# Substitutions in a minibinder against a bS18 acetyltransferase

The target is [ribosomal protein bS18]-alanine N-acetyltransferase from a Mollicutes bacterium.

Target sequence: MIKKITNKDLEIVNELLQNIDRNEKVSIDMLEHPFFNYVGYTIDEKIVGIIKYSLIYDRIEIDYIYVIPEYRKNKIGTKLIEHVIDVSTRKKNIKILLEVRRGNVVARKLYESMGFKEITIRRNYYGNEDAIVYMGGESDG

Starting binder sequence: SDLGKVLLLFEAFLRIYRPSREELLRLGRDLASQFASEDVIERAVDRFQKYLDENGDKPPPKPFFVDDDQ

Predicted complex (target, then binder):
Amino acid sequence: MIKKITNKDLEIVNELLQNIDRNEKVSIDMLEHPFFNYVGYTIDEKIVGIIKYSLIYDRIEIDYIYVIPEYRKNKIGTKLIEHVIDVSTRKKNIKILLEVRRGNVVARKLYESMGFKEITIRRNYYGNEDAIVYMGGESDG
Amino acid sequence: SDLGKVLLLFEAFLRIYRPSREELLRLGRDLASQFASEDVIERAVDRFQKYLDENGDKPPPKPFFVDDDQ
Repeated sequence: MIKKITNKDLEIVNELLQNIDRNEKVSIDMLEHPFFNYVGYTIDEKIVGIIKYSLIYDRIEIDYIYVIPEYRKNKIGTKLIEHVIDVSTRKKNIKILLEVRRGNVVARKLYESMGFKEITIRRNYYGNEDAIVYMGGESDG
Repeated sequence: SDLGKVLLLFEAFLRIYRPSREELLRLGRDLASQFASEDVIERAVDRFQKYLDENGDKPPPKPFFVDDDQ
């Protein structure tokens, strides 16, 4: 089930994020940030996946997605991305942007299967690796 | 803190829109004024300009994970 991350979720969210990037830590200030959105996916009231996105003016950026390993292959990442696509649709199809490592073939295939299209490359964005920039949220026509 | 929130906003705005430095600071100030005082915004501007001078107008990278090898 999709749920908004609230302050009482802070400890579990930060425990999950330690598995992604040791420098990414959520504070109450971040949860209350007017331009940031933290959304979880729950199974049996347990948060098992997280998406963070930013909405500024008329664009959304997906900042990261994480699903705990035991719950992978259950389309939770897909459902989290679908939630953001629904937000885009409700805001008159505003664009969704994201960056992904060039070598992250799994993530790239997922985004492409969901209608995201590669629009540019940011050279050496991740140090010695390029980022591929994808755009979605527009209808196919 | 509001200073932290403004710096995070500038970073996100740079990443999402890739504005010129002039556009970033002008429009970023306007966005930040929705929630932060002018003195906080000016401190954030000074610090973010220093970051840009040292790093060539590039936002910090963020990792993305969607069912990667973890």

All structures and binding outcomes here are computed predictions, not laboratory measurements.

Step 1. Do the binder substitutions Pro61Glu and Val66Asp disrupt association with the target? Prediction: No, association is essentially unaffected. Both sit in the binder's C-terminal tail. Pro61 rests against target Tyr125, which Glu61 only grazes. Val66 lies against target Ile65, Ala107, Leu110 and Tyr111, whereas Asp66 forms a salt bridge with target Arg101. The charge pair may offset the lost packing. The starting design remains the template, the best design so far, on which the next step builds.

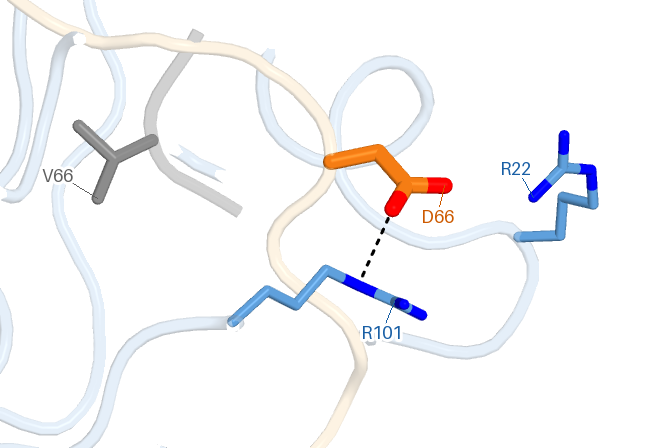
Val66Asp with target Arg22 and Arg101, the old binder laid onto the new pose, showing the old side chain in gray, the new in orange and target residues in blue. In every panel, a dashed line is a polar contact in that particular model; only those that persist from model to model count as bonds in the text.

Step 2. Would a variant with Asp30Glu, Asp39Glu, Asp57Gly and Val66Pro be a stronger or weaker candidate for binding? Prediction: Much weaker, it seems, and it cannot be placed reliably on the target. Of the original residues, only Val66 packs substantially, while Asp30 skims target Tyr57. Since aspartate is tolerated at 66 in step 1, proline's backbone restriction is a likelier problem than lost packing, though the other substitutions could also be responsible.

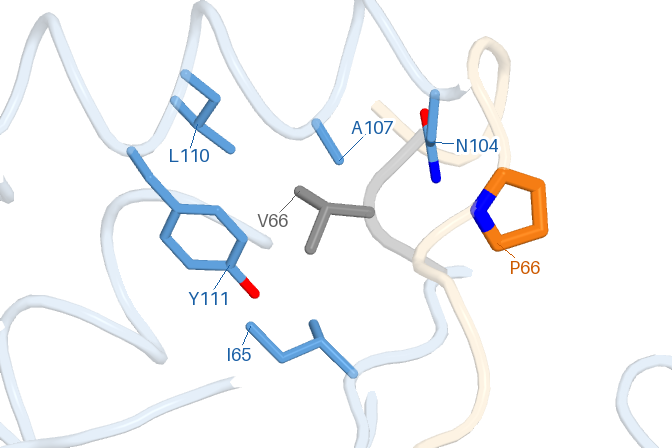
Val66Pro, laid onto the earlier design's pose, with target Ile65, Asn104, Ala107, Leu110 and Tyr111.

Step 3. Are Asp30Leu, Pro61Tyr, Phe64Tyr and Gln70Ile bad news for binding? Prediction: Yes, binding suffers badly, and no dependable pose emerges. In the template, the tail's Phe64 nestles among target Ile62, Asp63, Tyr64, Leu98 and Glu99, where an added hydroxyl might fit poorly. But the proline against target Tyr125 also goes, and the lightly engaged binder positions 30 and 70 turn hydrophobic, so the cause stays open.

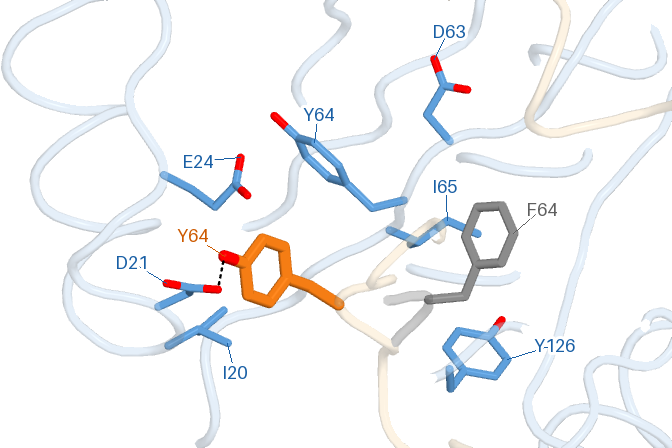
Phe64Tyr with target residues including Asp63, Tyr64, Ile65 and Tyr126.

Step 4. Do Ser1Gln and Phe64Ile disrupt the binder's association with the target? Prediction: Yes, association is severely disrupted, leaving the binder's placement uncertain. Ser1 makes a backbone hydrogen bond to target Asp29, which glutamine could in principle keep. That casts some suspicion on trading the flat ring of Phe64 for a branched side chain, although the two changes are not separated.

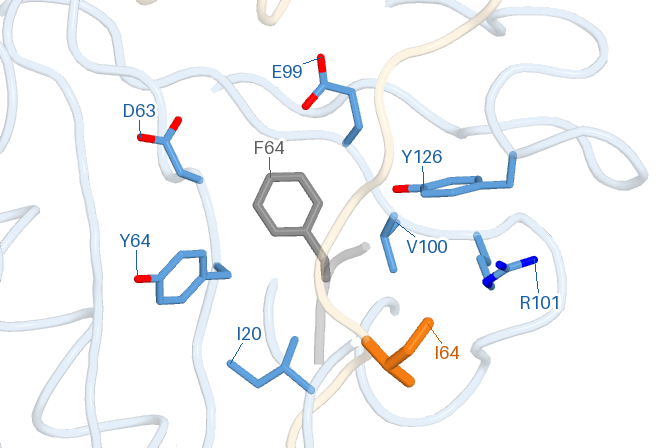
Phe64Ile with target residues including Asp63, Tyr64, Glu99 and Tyr126.

Step 5. Would Tyr17Leu with Phe64His make a stronger or weaker candidate? Prediction: Far weaker, with no trustworthy pose. Tyr17, in the binder's first helix, lies against target Ile56, Tyr57 and Arg59, and hydrogen bonds to Asp58 and the backbone of Ile56, Asp58 and Arg59. A leucine side chain cannot make those bonds, a plausible cost alongside the smaller, more polar ring at 64.

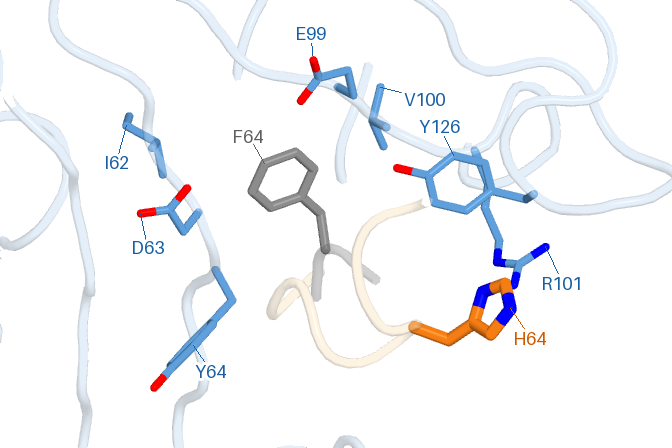
Phe64His, laid onto the earlier design's pose, with target residues including Ile62, Asp63, Tyr64 and Glu99.

Step 6. Do Ala12Phe and Phe64Trp spell trouble for binding? Prediction: Yes, binding suffers. In the first helix, Ala12 touches target Phe36, and Phe12 also reaches Ser54, Ile56 and Glu61. Yet the binder shifts, its Ile16 loses hold of target Ile56 and Arg59, and Trp64 finds no lasting partner. The added bulk may be displacing useful contacts.

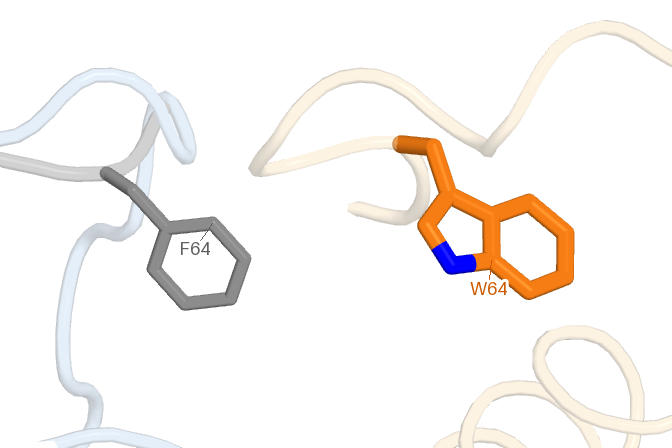
Phe64Trp, the old binder laid onto the new pose, with no target residue close enough to draw.

Step 7. Do Leu31Glu and Phe65Tyr disrupt association? Prediction: Yes, severely, and no clear bound arrangement remains. Leu31, in the second helix, sits against target Phe35 and Tyr57, while the tail's Phe65 only brushes the target. A negative charge against those aromatic rings seems the likelier culprit. The template is still the starting design.

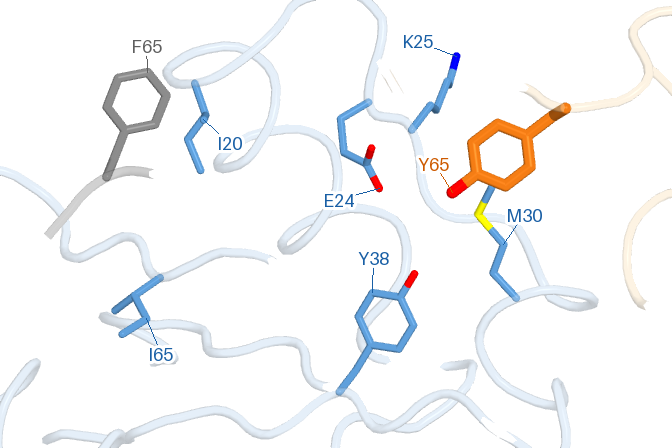
Phe65Tyr, laid onto the earlier design's pose, with target residues including Ile20, Glu24 and Ile65.

Step 8. Would Phe65Lys with Asp68Leu be a stronger or weaker candidate? Prediction: Stronger, it seems, and both enter the template. Asp68's backbone hydrogen bond to target Arg72 gives way to Leu68 packing against target Ile65 and Leu110, a natural hydrophobic match. Lys65 makes only glancing contact, as Phe65 does, and binder Pro63 now meets target Glu24. The gain could come from the new packing, from removing a little-used greasy ring, or both.

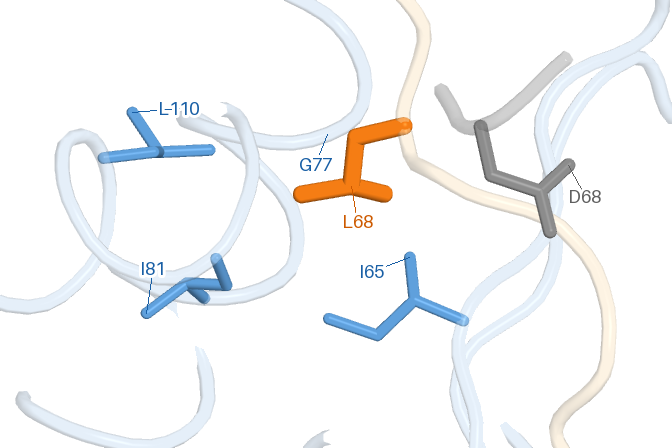
Asp68Leu, the old binder laid onto the new pose, with target Ile65, Gly77, Ile81 and Leu110.

Step 9. Are Leu9Ile and Pro63Lys bad news for binding? Prediction: Yes, binding falls sharply, and the pose becomes unreliable. In the template, Leu9 of the first helix contacts target Phe35 and Ile56, and Pro63 leans on target Glu24. Isoleucine branches closer to the backbone and may fit that patch less well, while losing proline may alter the tail's path. Neither effect is isolated.

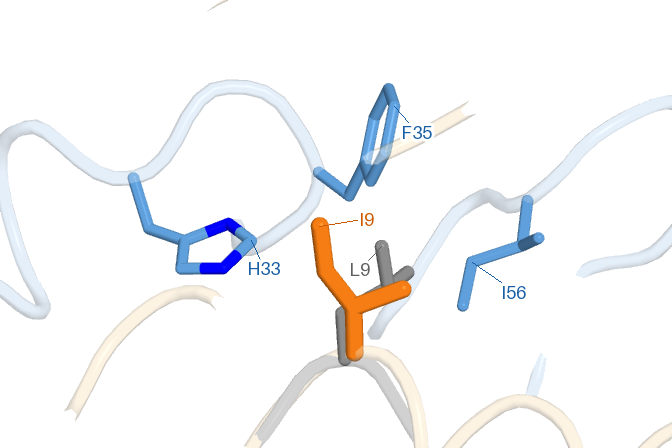
Leu9Ile with target His33, Phe35 and Ile56.

Step 10. Do Lys65His and Val66Asp disrupt association? Prediction: No, association is about the same, so the template stays. Both old side chains are only loosely engaged. His65 packs against and hydrogen bonds to target Arg101, while Asp66 makes hydrogen bonds with target Ile65, Asn104 and Tyr111. These may do little more than replace bonds to water, and binder Arg15 also ends up near the like-charged target Lys52.

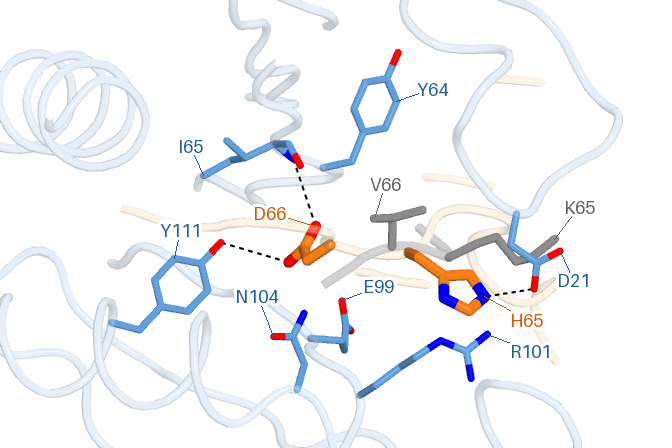
Val66Asp and Lys65His, the old binder laid onto the new pose, with target residues including Ile65, Arg101, Asn104 and Tyr111.

Step 11. Would Leu8Arg with Pro63Gly be a stronger or weaker candidate? Prediction: Stronger, it seems, and both are carried forward. Arg8 keeps leucine's packing against target Met30 and Phe36, presumably through its long hydrocarbon stem, but drops His33. Gly63 gives up target Glu24 and just skims Asp21. Binder Lys65 gains a salt bridge to target Glu99, while binder Lys5 loses one to target Glu32. A more flexible tail might allow the new pairing, but either substitution could be responsible.

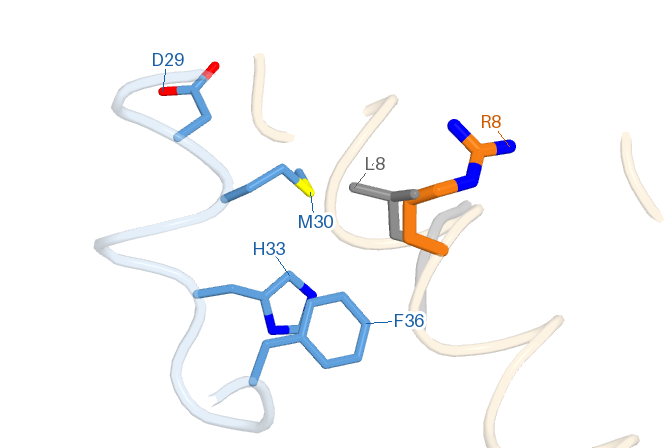
Leu8Arg with target Asp29, Met30, His33 and Phe36.

Step 12. Are Leu3Tyr, Arg18Met, Leu27Arg and Lys58Gln bad news for binding? Prediction: No, good news: binding rises, and all four join the template. Arg27, in the second helix, settles against target Tyr57, which Leu27 hardly reaches. Met18 has no stable contact but removes a positive charge near target Arg122; positions 3 and 58 stay off the interface. As the pose shifts, binder Arg15 reaches target Tyr125, though it also nears Arg122, and binder Lys62 hydrogen bonds to target Asp63's backbone. The tail loses its Lys65 salt bridge and its packing against target Ile20 and Ile65. Arginine against an aromatic ring and reduced repulsion at 18 are both plausible contributors.

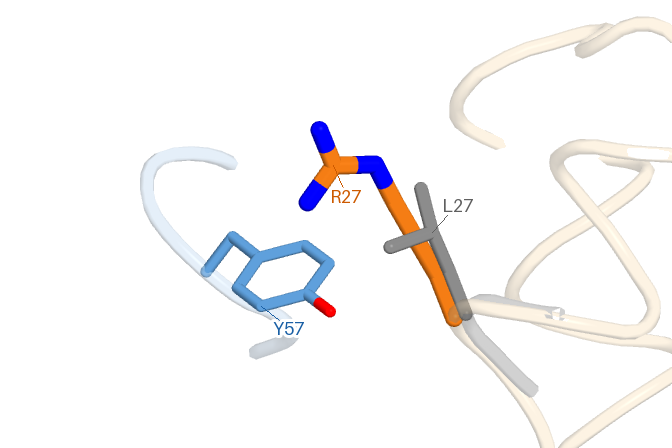
Leu27Arg with target Tyr57.

Step 13. Do Leu9Phe and Leu31Tyr disrupt association? Prediction: Yes, association is greatly disrupted. Both new rings keep contact with target Phe35, but Phe9 trades target Ile56 for Tyr57, and Tyr31 leaves Tyr57 and hydrogen bonds to target His33. The binder moves and gains tail contacts, while its Lys5, Ala12 and Phe13 lose interactions with target His33, Phe36 and Ile56, respectively. The larger rings appear to unseat the first helix.

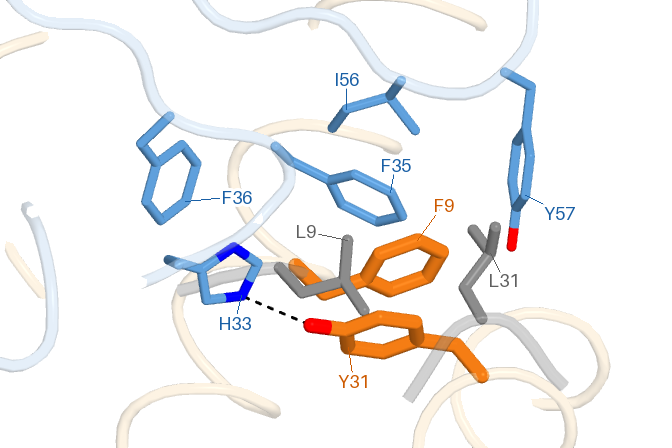
Leu9Phe and Leu31Tyr with target His33, Phe35, Phe36, Ile56 and Tyr57.

Step 14. Would Leu9Met with Ile16Asp be a stronger or weaker candidate? Prediction: Much weaker, with no convincing placement on the target. Ile16, in the first helix, packs against target Ile56, Arg59 and Glu61. Aspartate removes that hydrophobic surface and would bring negative charge near Glu61, perhaps outweighing any attraction to Arg59. Methionine may also fit target Phe35 and Ile56 less well than Leu9 does.

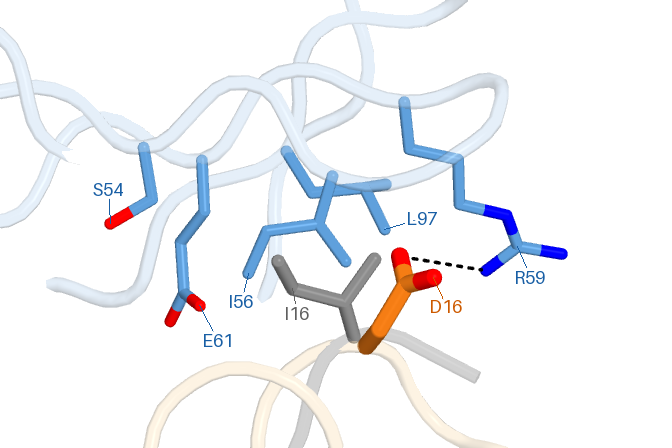
Ile16Asp with target Ser54, Ile56, Arg59, Glu61 and Leu97.

Step 15. Do Arg8Leu and Arg27Phe spell trouble for binding? Prediction: Yes, binding suffers heavily. Local contacts do not explain it, since position 8 still meets target Met30 and Phe36, and position 27 still meets target Tyr57. The pose does change, with binder Ala12 leaving target Phe36 and binder Arg15 leaving target Tyr125, despite new contacts elsewhere.

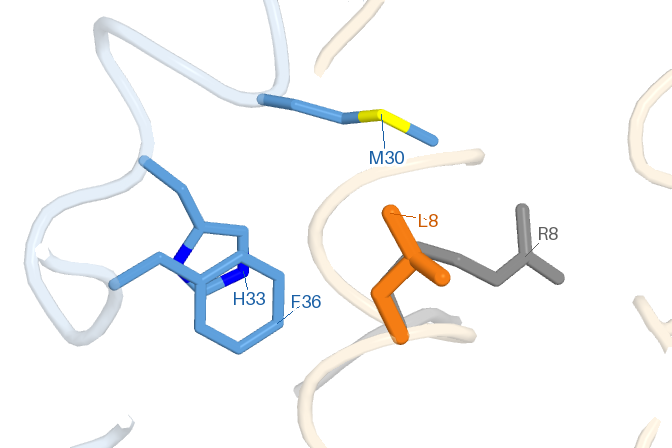
Arg8Leu with target Met30, His33 and Phe36.

Step 16. Do Ile16Leu, Arg27Leu, Arg47Glu and Gly63Val disrupt association? Prediction: Yes, association is weakened. Leu16 keeps isoleucine's partners and adds target Leu97, Val63 picks up target Asp21, and position 47 stays off the interface. However, Leu27 only grazes target Tyr57, and in the shifted pose binder Arg15 loses its packing against target Tyr125 and binder Lys62 its backbone bond to it. Those losses may outweigh the additions.

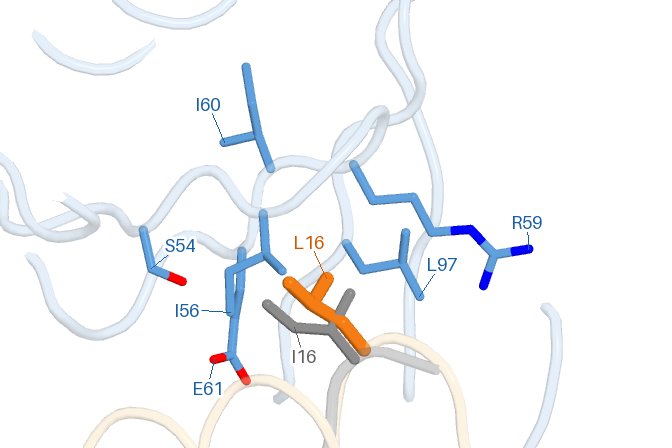
Ile16Leu with target residues including Ile56, Arg59, Glu61 and Leu97.

The best design overall is the template from step 12, predicted to be a far better candidate than the start. It carries Leu3Tyr, Leu8Arg, Arg18Met, Leu27Arg, Lys58Gln, Pro63Gly, Phe65Lys and Asp68Leu, and its interface is modelled with confidence.

Final binder sequence: SDYGKVLRLFEAFLRIYMPSREELLRRGRDLASQFASEDVIERAVDRFQKYLDENGDQPPPKGFKVDLDQ

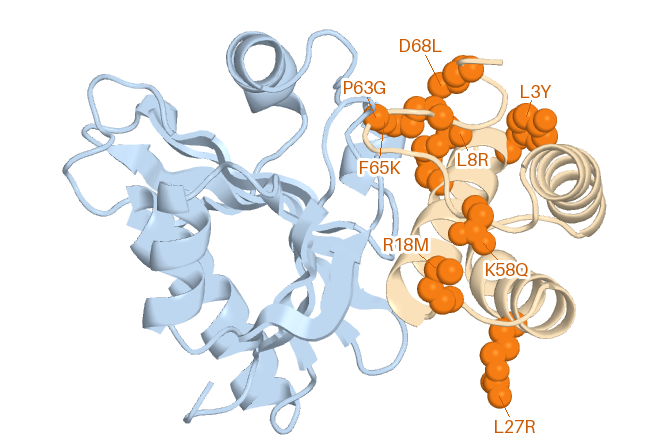
The final complex, with the target in pale blue, the binder in pale orange and side chains that differ from the start as orange spheres.

What does this target want from a binder? The predictions favor a closely fitted first helix, with Leu9, Ala12, Phe13 and Ile16 forming a hydrophobic face over target Phe35, Phe36, Ile56 and Tyr57. Polar anchors border it: binder Tyr17 hydrogen bonds to the target's Ile56 to Arg59 stretch, binder Arg15 pairs with target Glu61 and Asp63, and binder Ser1 and Lys5 hold target Asp29 and His33. From the second helix, Leu31 and the binder's own Phe35 help cover target Phe35.

Around that core, the predictions favor designs with arginine at binder positions 8 and 27 and an uncharged residue at 18, though none of these is tested alone. In the tail, Lys62 holds target Asp63, Tyr125 and Tyr126, while positions 65, 66 and 68 tolerate some change. Keeping binder Phe64 is prudent, since every variant replacing it fares worse, but each has other substitutions and Phe64 is not among the final design's main contacts.

The predictions disfavor variants that put acidic residues at binder positions 16 or 31, larger rings at 9, 12 or 31, or proline at 66. Even conservative replacements of Leu9 appear only in poorer designs. Extra contacts at one position seem to be worth little when they pull the first helix out of place.